# Side-chain preferences at a nanobody interface with C1GALT1-specific chaperone 1-like protein

## The starting complex

The starting design is a 124-residue nanobody (VHH) that sits on its target mainly through CDR2, with smaller contact areas on CDR1 and CDR3. The target is C1GALT1-specific chaperone 1-like protein from Laurasiatheria, possibly only one domain of it. All structures and binding effects described here are computational predictions, not measurements.

Target sequence: MRKTYQHVFEKHGDNYSWFFLAHPTTFAVIENLKYLLFTKDASQPFYLGHIATSGDLKYVTMKGGTVLSMEALKRLNSFLNKTKKCAEQRAFWELSADMQLAVCLKYVGVLAENAEDSEGRAIFNTKPIAHLIRETMSNNRQPVVEGCCSDMAVTFSGLTPQKMTVMMYGVYRLRAFGHYFNDTLIFLPPNGSEND

Starting nanobody: QVQLVESGGGLVQAGDSLRLACAASGITDDINYMGWFRQAPGKEREYIARILIDYDIQYYADSVKGRYTISRDNAKNTAYLQMNSLKPEDTANYYCAAHKGTKNTEDEEEYDYWGQGTQVTVSS

Co-folded model of the target and the binder:
């Protein structure tokens, strides 16, 4: 049994419109997630994350975080309350939890969807940034800056608690001299920083 | 007891298409996978494709990916192998197999039931 953390947030002052599920080793930049979802209609069914495959089945791997819209969850819950058809077969329990979710969502017409930035770089990453950099360096023999890692990435995964602390400090705490010195009184986010 | 009967084999020209069918009869309700294997003259039997029946999840060997499609009739008990762009090297006896276990595997030893085979011959 794999432990997951659920993060639920609201965009419009109503009940929660989006659900984010992440493994404990996943670092998530919630501000970038909110930016990604800003133009998306949560009343439509979304199932987003890093796409993995098994045979011809496409599913979102929890390793990169999983995003579900309220509509996707409503369809799934309504289906499961009425029938257990997606889970009745013995083979279901041999599927990974990520695949189990995907096959049940498919029954209600919700398909896995990938997310990339304008340069085609992944938004949801299943590996630590250091690993991704090493892969880019090994494959291209070029400086990694342009080939690795979206500026708008939402997740990096597989982090130890120590590496998680380093990412938190680098993204949310560290400030370049001159910028932070003048900005302390003006622009702290009132309620937007959740990943700390 | 499950019986598998293949059909649709024959002689075709290179570049042609052919559709094999495998009809299953008997006690079929505990079968989770149906698949296809082939054996060319003088060679060992080779995995081709399989389908996880209740979820229609399809798996293919690299040698045939893009050219072959496995499917199943929703009325069930029949699996199909659509073979496109056939080459002389595809000449073989094609066997249908069924697997009761839940293990997602290419290993022929895990398949419980086998058909008698249908010959496909692709001439140049």
């Amino acid at each position: 049994m794999r432990k997951t953390y659920q993060h639920v947030f609201e965009k419009h002052g109503d009940n929660y419109s989006w659900f984010f599920l992440a493994h404990p080793t996943t670092f998530a930049v919630i501000e970038n997630l909110k930016y990604l979802l800003f133009t998306k209609d949560a009343s439509q069914p979304f199932y987003l994350g890093h796409i993995a495959t098994s045979g011809d089945l496409k599913y979102v791997t929890m390793k990169g975080g999983t995003v579900l819209s309220m509509e996707a969850l409503k369809r799934l819950n309504s289906f499961l309350n009425k029938t257990k058809k997606c889970a009745e077969q013995r083979a279901f329990w041999e599927l990974s939890a990520d695949m189990q979710l995907a096959v049940c969502l498919k029954y209600v017409g919700v398909l896995a969807e990938n997310a990339e930035d304008s340069e085609g770089r992944a938004i949801f990453n299943t590996k630590p940034i250091a690993h991704l950099i090493r892969e880019t360096m090994s494959n291209n023999r070029q400086p990694v800056v342009e080939g690795c890692c979206s500026d708008m990435a939402v997740t990096f995964s597989g982090l130890t608690p120590q590496k998680m602390t380093v990412m938190m400090y680098g993204v949310y705490r560290l400030r370049a001299f001159g910028h932070y010195f003048n900005d302390t009184l003006i622009f702290l986010p009132p309620n937007g920083s959740e990943n700390d | 007891q499950v019986q598998l009967v293949e059909s649709g084999g024959g002689l075709v020209q290179a570049g042609d298409s052919l559709r094999l069918a495998c009809a299953a009869s008997g006690i079929t309700d505990d079968i989770n996978y149906m698949g296809w294997f082939r054996q060319a003259p003088g060679k060992e039997r080779e995995y081709i494709a399989r389908i996880l029946i209740d979820y229609d999840i399809q798996y293919y060997a690299d040698s045939v990916k893009g050219r072959y499609t496995i499917s199943r009739d929703n009325a069930k008990n029949t699996a199909y192998l659509q073979m496109n762009s056939l080459k002389p090297e595809d000449t073989a006896n094609y066997y249908c197999a069924a697997h009761k276990g839940t293990k997602n595997t290419e290993d022929e030893e895990e398949y419980d039931y086998w058909g008698q085979g249908t010959q496909v011959t692709v001439s140049s």

Residues are numbered sequentially along each chain, not by an antibody scheme. The binder's Ile57, Gln58 and Tyr59 lie along the target's strand and loop segment from Ser54 to Leu57. Nearby, the binder's Asp54 and Tyr55 meet a largely helical surface between target Cys86 and Tyr107. The backbones of binder Asp30 and Lys100 hydrogen-bond to target Arg90, and binder Thr102 rests on target Arg90, Ala91 and Glu94.

Each step mutates the best design so far, called the reference, and is judged against it.

## CDR2 and its two target surfaces

Step 1 introduces Tyr59Asn. The binder's tyrosine hydrogen-bonds to target Ser54 and lies against Ser54 and Gly55. The variant is predicted to underperform the reference and is discarded. It has no reliable pose, so its contacts are unknown. Asparagine can form hydrogen bonds, but it probably lacks the reach and broad face of tyrosine.

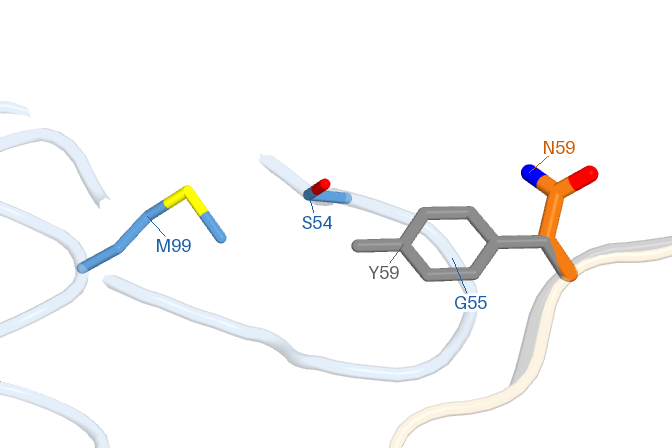
Tyr59Asn overlaid on the reference pose near target Ser54, Gly55 and Met99, with the old side chain gray, the new one orange and target residues blue. Only one of the repeated predictions is pictured each time, with dashes for its possible hydrogen bonds; the text goes by what most predictions agree on, which may be fewer bonds.

Step 2 makes Tyr55Leu. This binder tyrosine hydrogen-bonds to the backbone of target Cys86 and packs against Cys86, Phe92, Val103 and Tyr107. Following the mutation, the modelled complex is less stable, and the tyrosine stays. The variant cannot be placed with confidence. Leucine is hydrophobic, but may be too small to span this patch as a flat ring does.

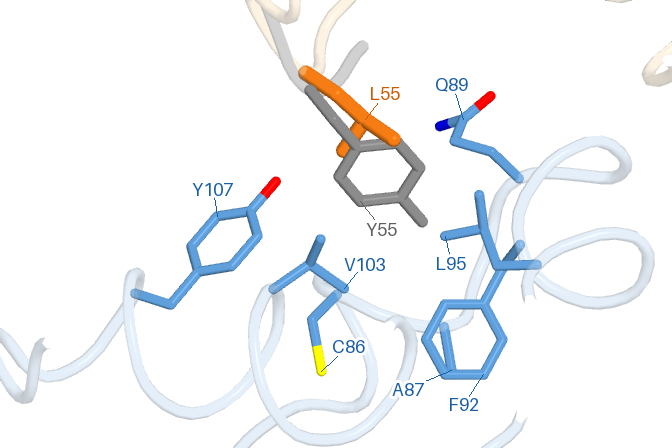
Tyr55Leu overlaid on the reference pose among target Cys86, Phe92, Val103 and Tyr107.

Step 3 tests Gln58Glu. The binder's glutamine lies against target Asp56 and hydrogen-bonds to it through the main chain. As a result of the mutation, predicted affinity is lost, and the reference stands. No dependable pose emerges, but a new negative charge beside an aspartate would be expected to repel it.

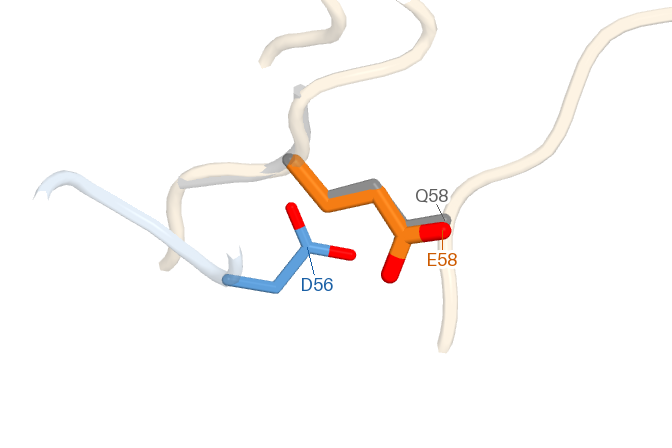
Gln58Glu overlaid on the reference pose beside target Asp56.

Step 4, Tyr59Phe, removes the hydroxyl from the binder ring that contacts target Ser54 and Gly55. The variant underperforms the reference in the prediction and is dropped. Its pose is uncertain. Since the ring remains, the result suggests that the hydrogen bond to Ser54 matters.

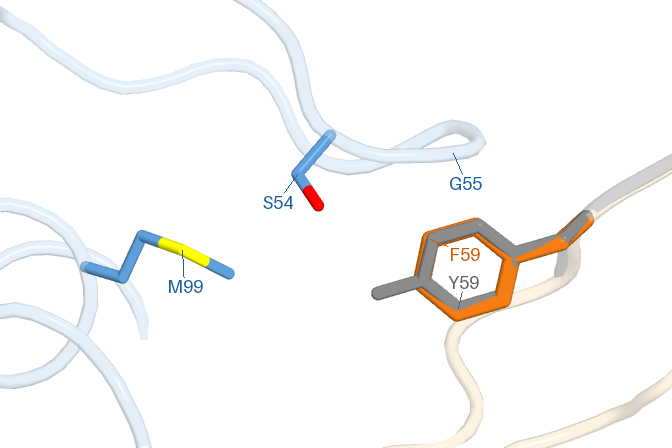
Tyr59Phe overlaid on the reference pose near target Ser54, Gly55 and Met99.

Step 5, Tyr55Phe, removes the hydroxyl from the binder ring that contacts target Cys86, Phe92, Val103 and Tyr107. Following this mutation, the complex is predicted to be more stable, and the variant becomes the reference. Phenylalanine gives up Cys86, keeps the other partners and adds target Gln89 and Leu95. Aromatic packing apparently counts for more here than the hydrogen bond.

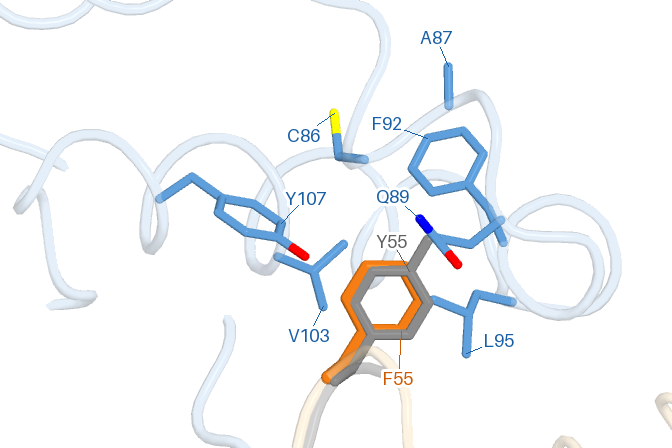
Tyr55Phe among target Cys86, Gln89, Phe92, Leu95, Val103 and Tyr107.

## The rim of the site and its neighboring contacts

Step 6 introduces Asp56Thr at a binder residue that only grazes the target's own Asp56. Predicted affinity is neither gained nor lost, so the reference is unchanged. Threonine brushes target Asp56 and Lys106, probably too lightly for its chemistry to matter.

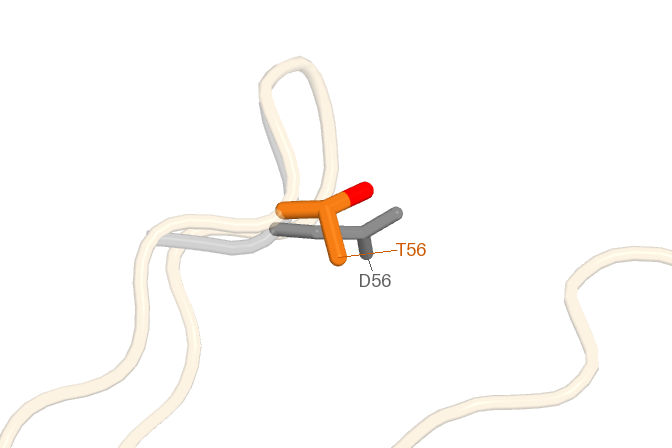
Asp56Thr, with no target residue close enough to be drawn.

Step 7 makes Leu52Ile, where the binder's leucine has only slight contact with target Ala91 and Leu95. The variant is predicted to underperform the reference by a wide margin and is rejected. It yields no trustworthy pose, and such faint contacts do not explain the loss. Isoleucine branches closer to the backbone and might disturb the shape of CDR2.

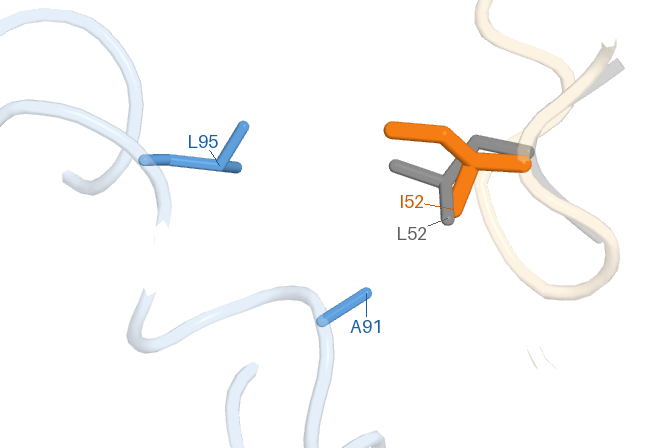
Leu52Ile beside target Ala91 and Leu95.

Step 8 combines Asp56Val, Gln58Lys, Tyr59Val and Thr102Asn. In the reference, binder Asp56 skims target Asp56, Gln58 bonds to that same residue, Tyr59 engages target Ser54 and Gly55, and Thr102 lies on target Glu94. Following these mutations, the computed complex is far less stable, and none is kept. The pose is unresolved, and no single mutation can be blamed, although replacing Tyr59 is already unfavorable on its own.

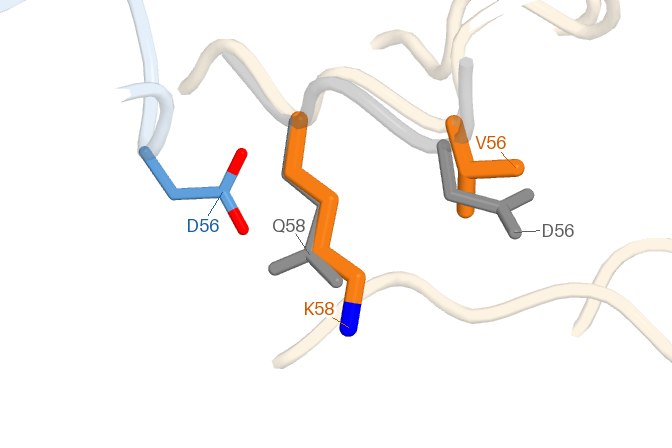
Asp56Val and Gln58Lys overlaid on the reference pose near target Asp56.

Step 9 tests Asn32Asp in CDR1, where the binder's asparagine lightly meets target Arg90 and Ala91. As a result, much predicted affinity is lost, and the asparagine is retained. There is no reliable pose, and the contacts leave the result unexplained. An acid might seem to suit the nearby arginine, but the cost of shielding a charge from water could outweigh that attraction.

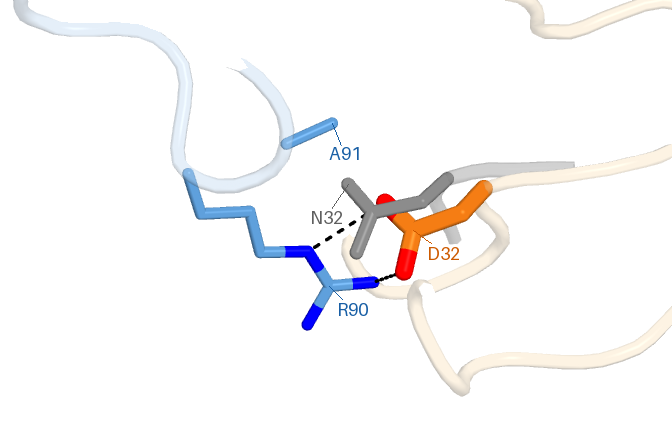
Asn32Asp beside target Arg90 and Ala91.

Step 10, Tyr59His, again changes the binder's partner for target Ser54 and Gly55. The variant falls far short of the reference in the prediction and is set aside. It cannot be positioned confidently. Histidine offers both a ring and hydrogen bonding, but it is shorter, so the site seems to need the particular geometry of tyrosine.

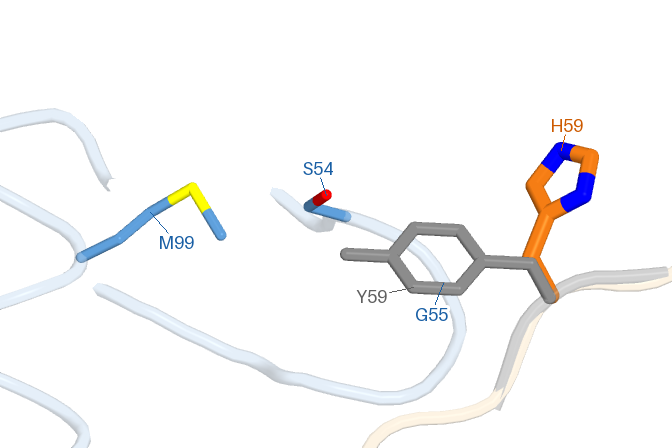
Tyr59His overlaid on the reference pose near target Ser54, Gly55 and Met99.

## The CDR2 backbone, the target's Asp56 and the CDR3 periphery

Step 11 introduces Asp54Pro at the binder residue resting on target Gln89. Following the mutation, the modelled complex is more stable, and this design becomes the reference. Proline rests on the same glutamine, so no new partner explains the gain. It may stiffen the loop just before the aromatic residue at position 55, or the loss of the charge may help.

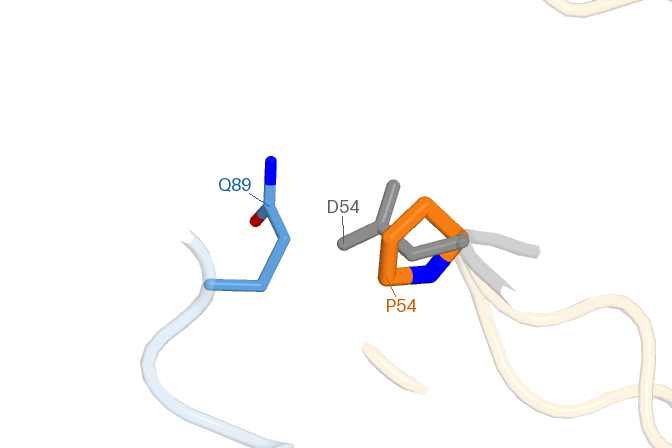
Asp54Pro against target Gln89.

Step 12 makes Thr105Ser at a CDR3 position with no lasting target contact. Computed affinity is essentially unchanged, and the mutation is not adopted. Serine also stays clear of the target. The backbone of binder Lys100 gains a hydrogen bond to target Arg90, without evident benefit.

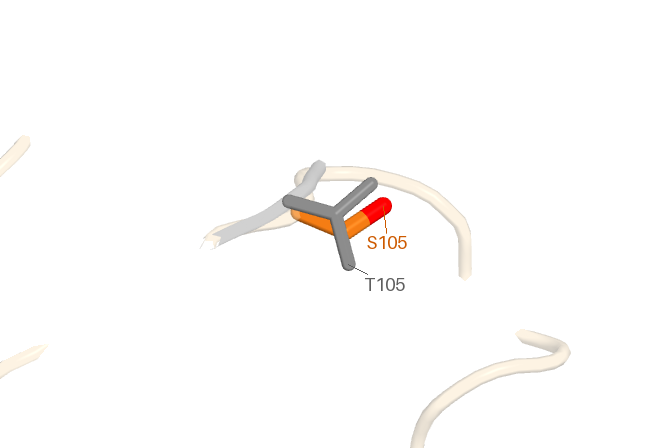
Thr105Ser, with no target residue near enough to be shown.

Step 13 applies Leu52Ile to the reference that now carries Pro54, with the binder's leucine still grazing target Ala91 and Leu95. The variant is predicted to underperform the reference severely and is discarded. Isoleucine retains only a faint contact with Ala91, while binder Thr102 gains a hydrogen bond to target Glu94. These small shifts hardly account for the loss, but its recurrence suggests that leucine's shape matters to the loop.

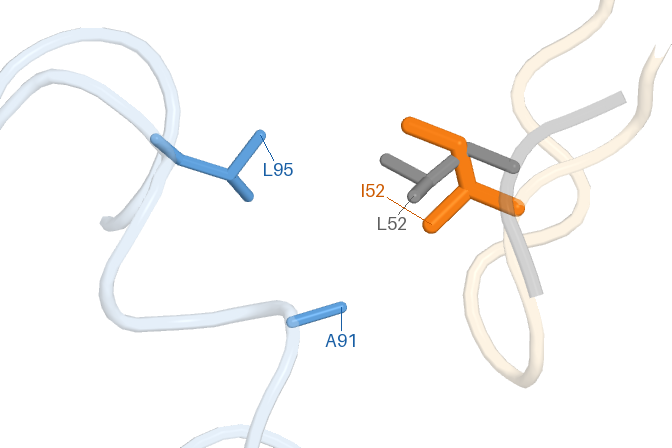
Leu52Ile near target Ala91 and Leu95.

Step 14 tests Gln58Arg at the binder residue whose main chain bonds to target Asp56. Following the mutation, the complex is computed to be more stable, and the variant becomes the reference. Arginine preserves the hydrogen bonds and packing and adds a salt bridge to Asp56. Elsewhere, binder Asn32 settles against target Ala91, and the Lys100 backbone bonds to target Arg90. Charge complementarity is the likely cause, consistent with the loss for glutamate. The lysine of step 8 comes with other mutations and cannot be judged separately.

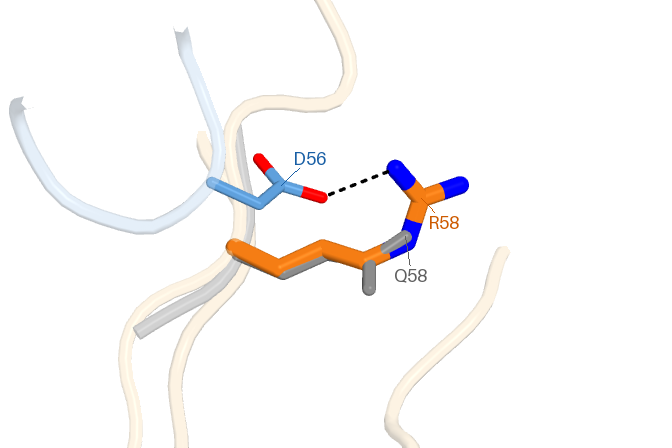
Gln58Arg beside target Asp56.

Step 15 repeats Thr105Ser with Arg58 in place, the binder's threonine still making no persistent target contact. Predicted affinity is neither gained nor lost, and the reference holds. Serine finds no partner either, which suggests that this position lies outside the interface.

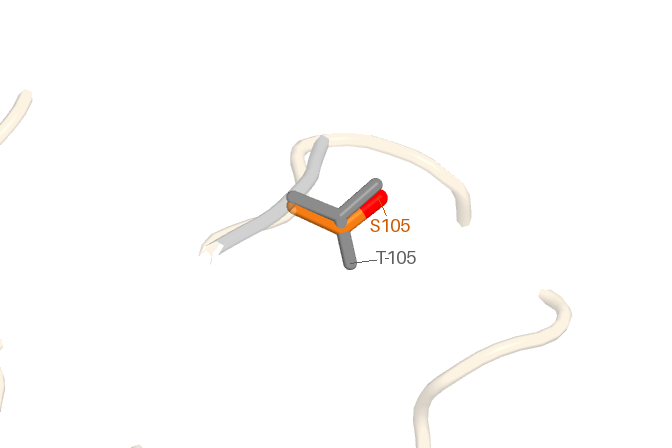
Thr105Ser, with no target residue within drawing range.

## The hydrophobic patch and the adjoining CDR3 contact

Step 16 makes Phe55Leu. In the current reference, the binder's ring packs against target Cys86, Gln89, Phe92, Leu95, Val103 and Tyr107. The variant is predicted to underperform the reference and is not kept. Leucine reaches only Gln89 and Phe92. Binder Leu52 moves against target Ala91, but the Asn32 and Lys100 contacts disappear. The reduced coverage supports the inference from step 2 that leucine underfills the patch.

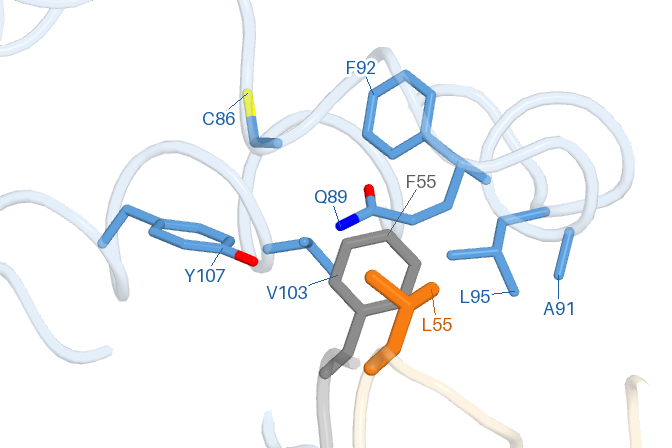
Phe55Leu among target Cys86, Gln89, Phe92, Leu95, Val103 and Tyr107.

Step 17 combines Phe55Tyr, His99Gln, Thr102Phe and Asp107Ser. Binder Phe55 covers the patch just described, Thr102 lies on target Arg90, Ala91 and Glu94, and neither His99 nor Asp107 has a steady partner. Following these mutations, the modelled complex is more stable, and the whole set enters the reference.

Tyr55 restores the hydrogen bond to the backbone of target Cys86 and packs against Cys86, Ala91, Phe92, Leu95, Val103 and Tyr107. Phe102 meets the same residues as threonine did, perhaps covering them more fully. Gln99 and Ser107 remain out of steady contact, and the binder's Asn32 and Lys100 contacts are lost. No mutation can be credited alone. In particular, tyrosine is not shown to beat phenylalanine at position 55, since the isolated comparison in step 5 points the other way.

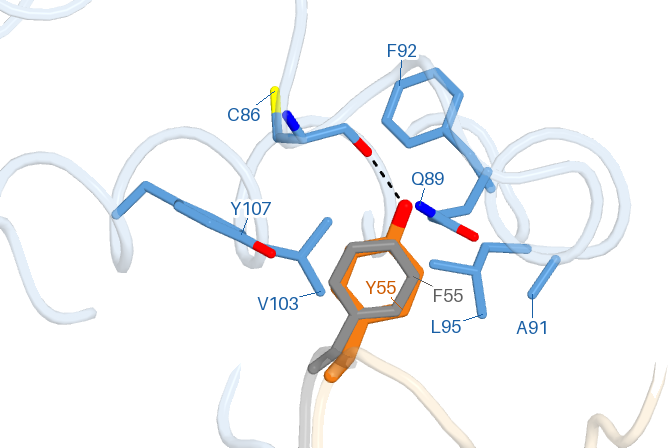
Phe55Tyr among target Cys86, Ala91, Phe92, Leu95, Val103 and Tyr107.

Step 18 introduces Tyr55Glu, replacing the binder ring that bonds to target Cys86 and spans the patch from Ala91 to Tyr107. As a result, predicted affinity drops sharply, and the tyrosine remains. No convincing pose is found. Glutamate presumably forfeits the ring's packing while bringing a charge into largely nonpolar surroundings.

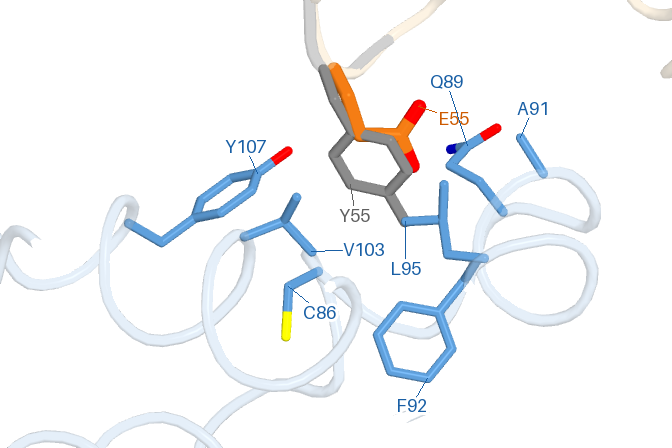
Tyr55Glu overlaid on the reference pose among target Cys86, Ala91, Phe92, Leu95, Val103 and Tyr107.

## The resulting design

The best design is that of step 17, which is predicted to bind far better than the start and has a confidently modelled interface. It carries Asp54Pro, Gln58Arg, His99Gln, Thr102Phe and Asp107Ser, with position 55 back at its original tyrosine.

Final nanobody: QVQLVESGGGLVQAGDSLRLACAASGITDDINYMGWFRQAPGKEREYIARILIPYDIRYYADSVKGRYTISRDNAKNTAYLQMNSLKPEDTANYYCAAQKGFKNTESEEEYDYWGQGTQVTVSS

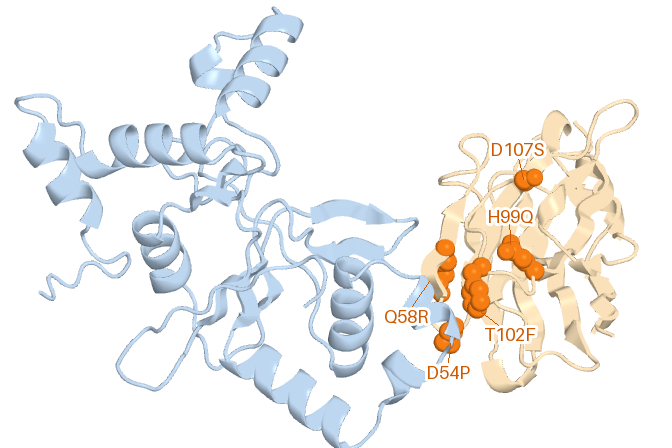
The whole final complex, with the target pale blue, the binder pale orange and side chains that differ from the start as orange spheres.

## What the target asks of a binder

The predictions favor an interface carried by CDR2. Binder position 55 calls for an aromatic ring, phenylalanine or tyrosine, on the patch around target Phe92, Leu95, Val103 and Tyr107. Position 58 favors arginine, which adds a salt bridge to the main-chain bonds with target Asp56. Position 59 favors tyrosine, apparently for a hydroxyl held at the right distance from target Ser54. Proline is preferred to aspartate at position 54, against target Gln89.

Binder Ile57, on target Leu57, is never varied. Phe102, on target Arg90, Ala91 and Glu94, is supported only as part of a combination. Threonine at binder position 56 and serine at 105 make little predicted difference.

The predictions argue against leucine or glutamate at binder position 55, glutamate at 58, and asparagine, phenylalanine or histidine at 59. They also favor keeping Leu52 and Asn32, where even the modest changes to isoleucine and aspartate are costly despite little direct contact with the target.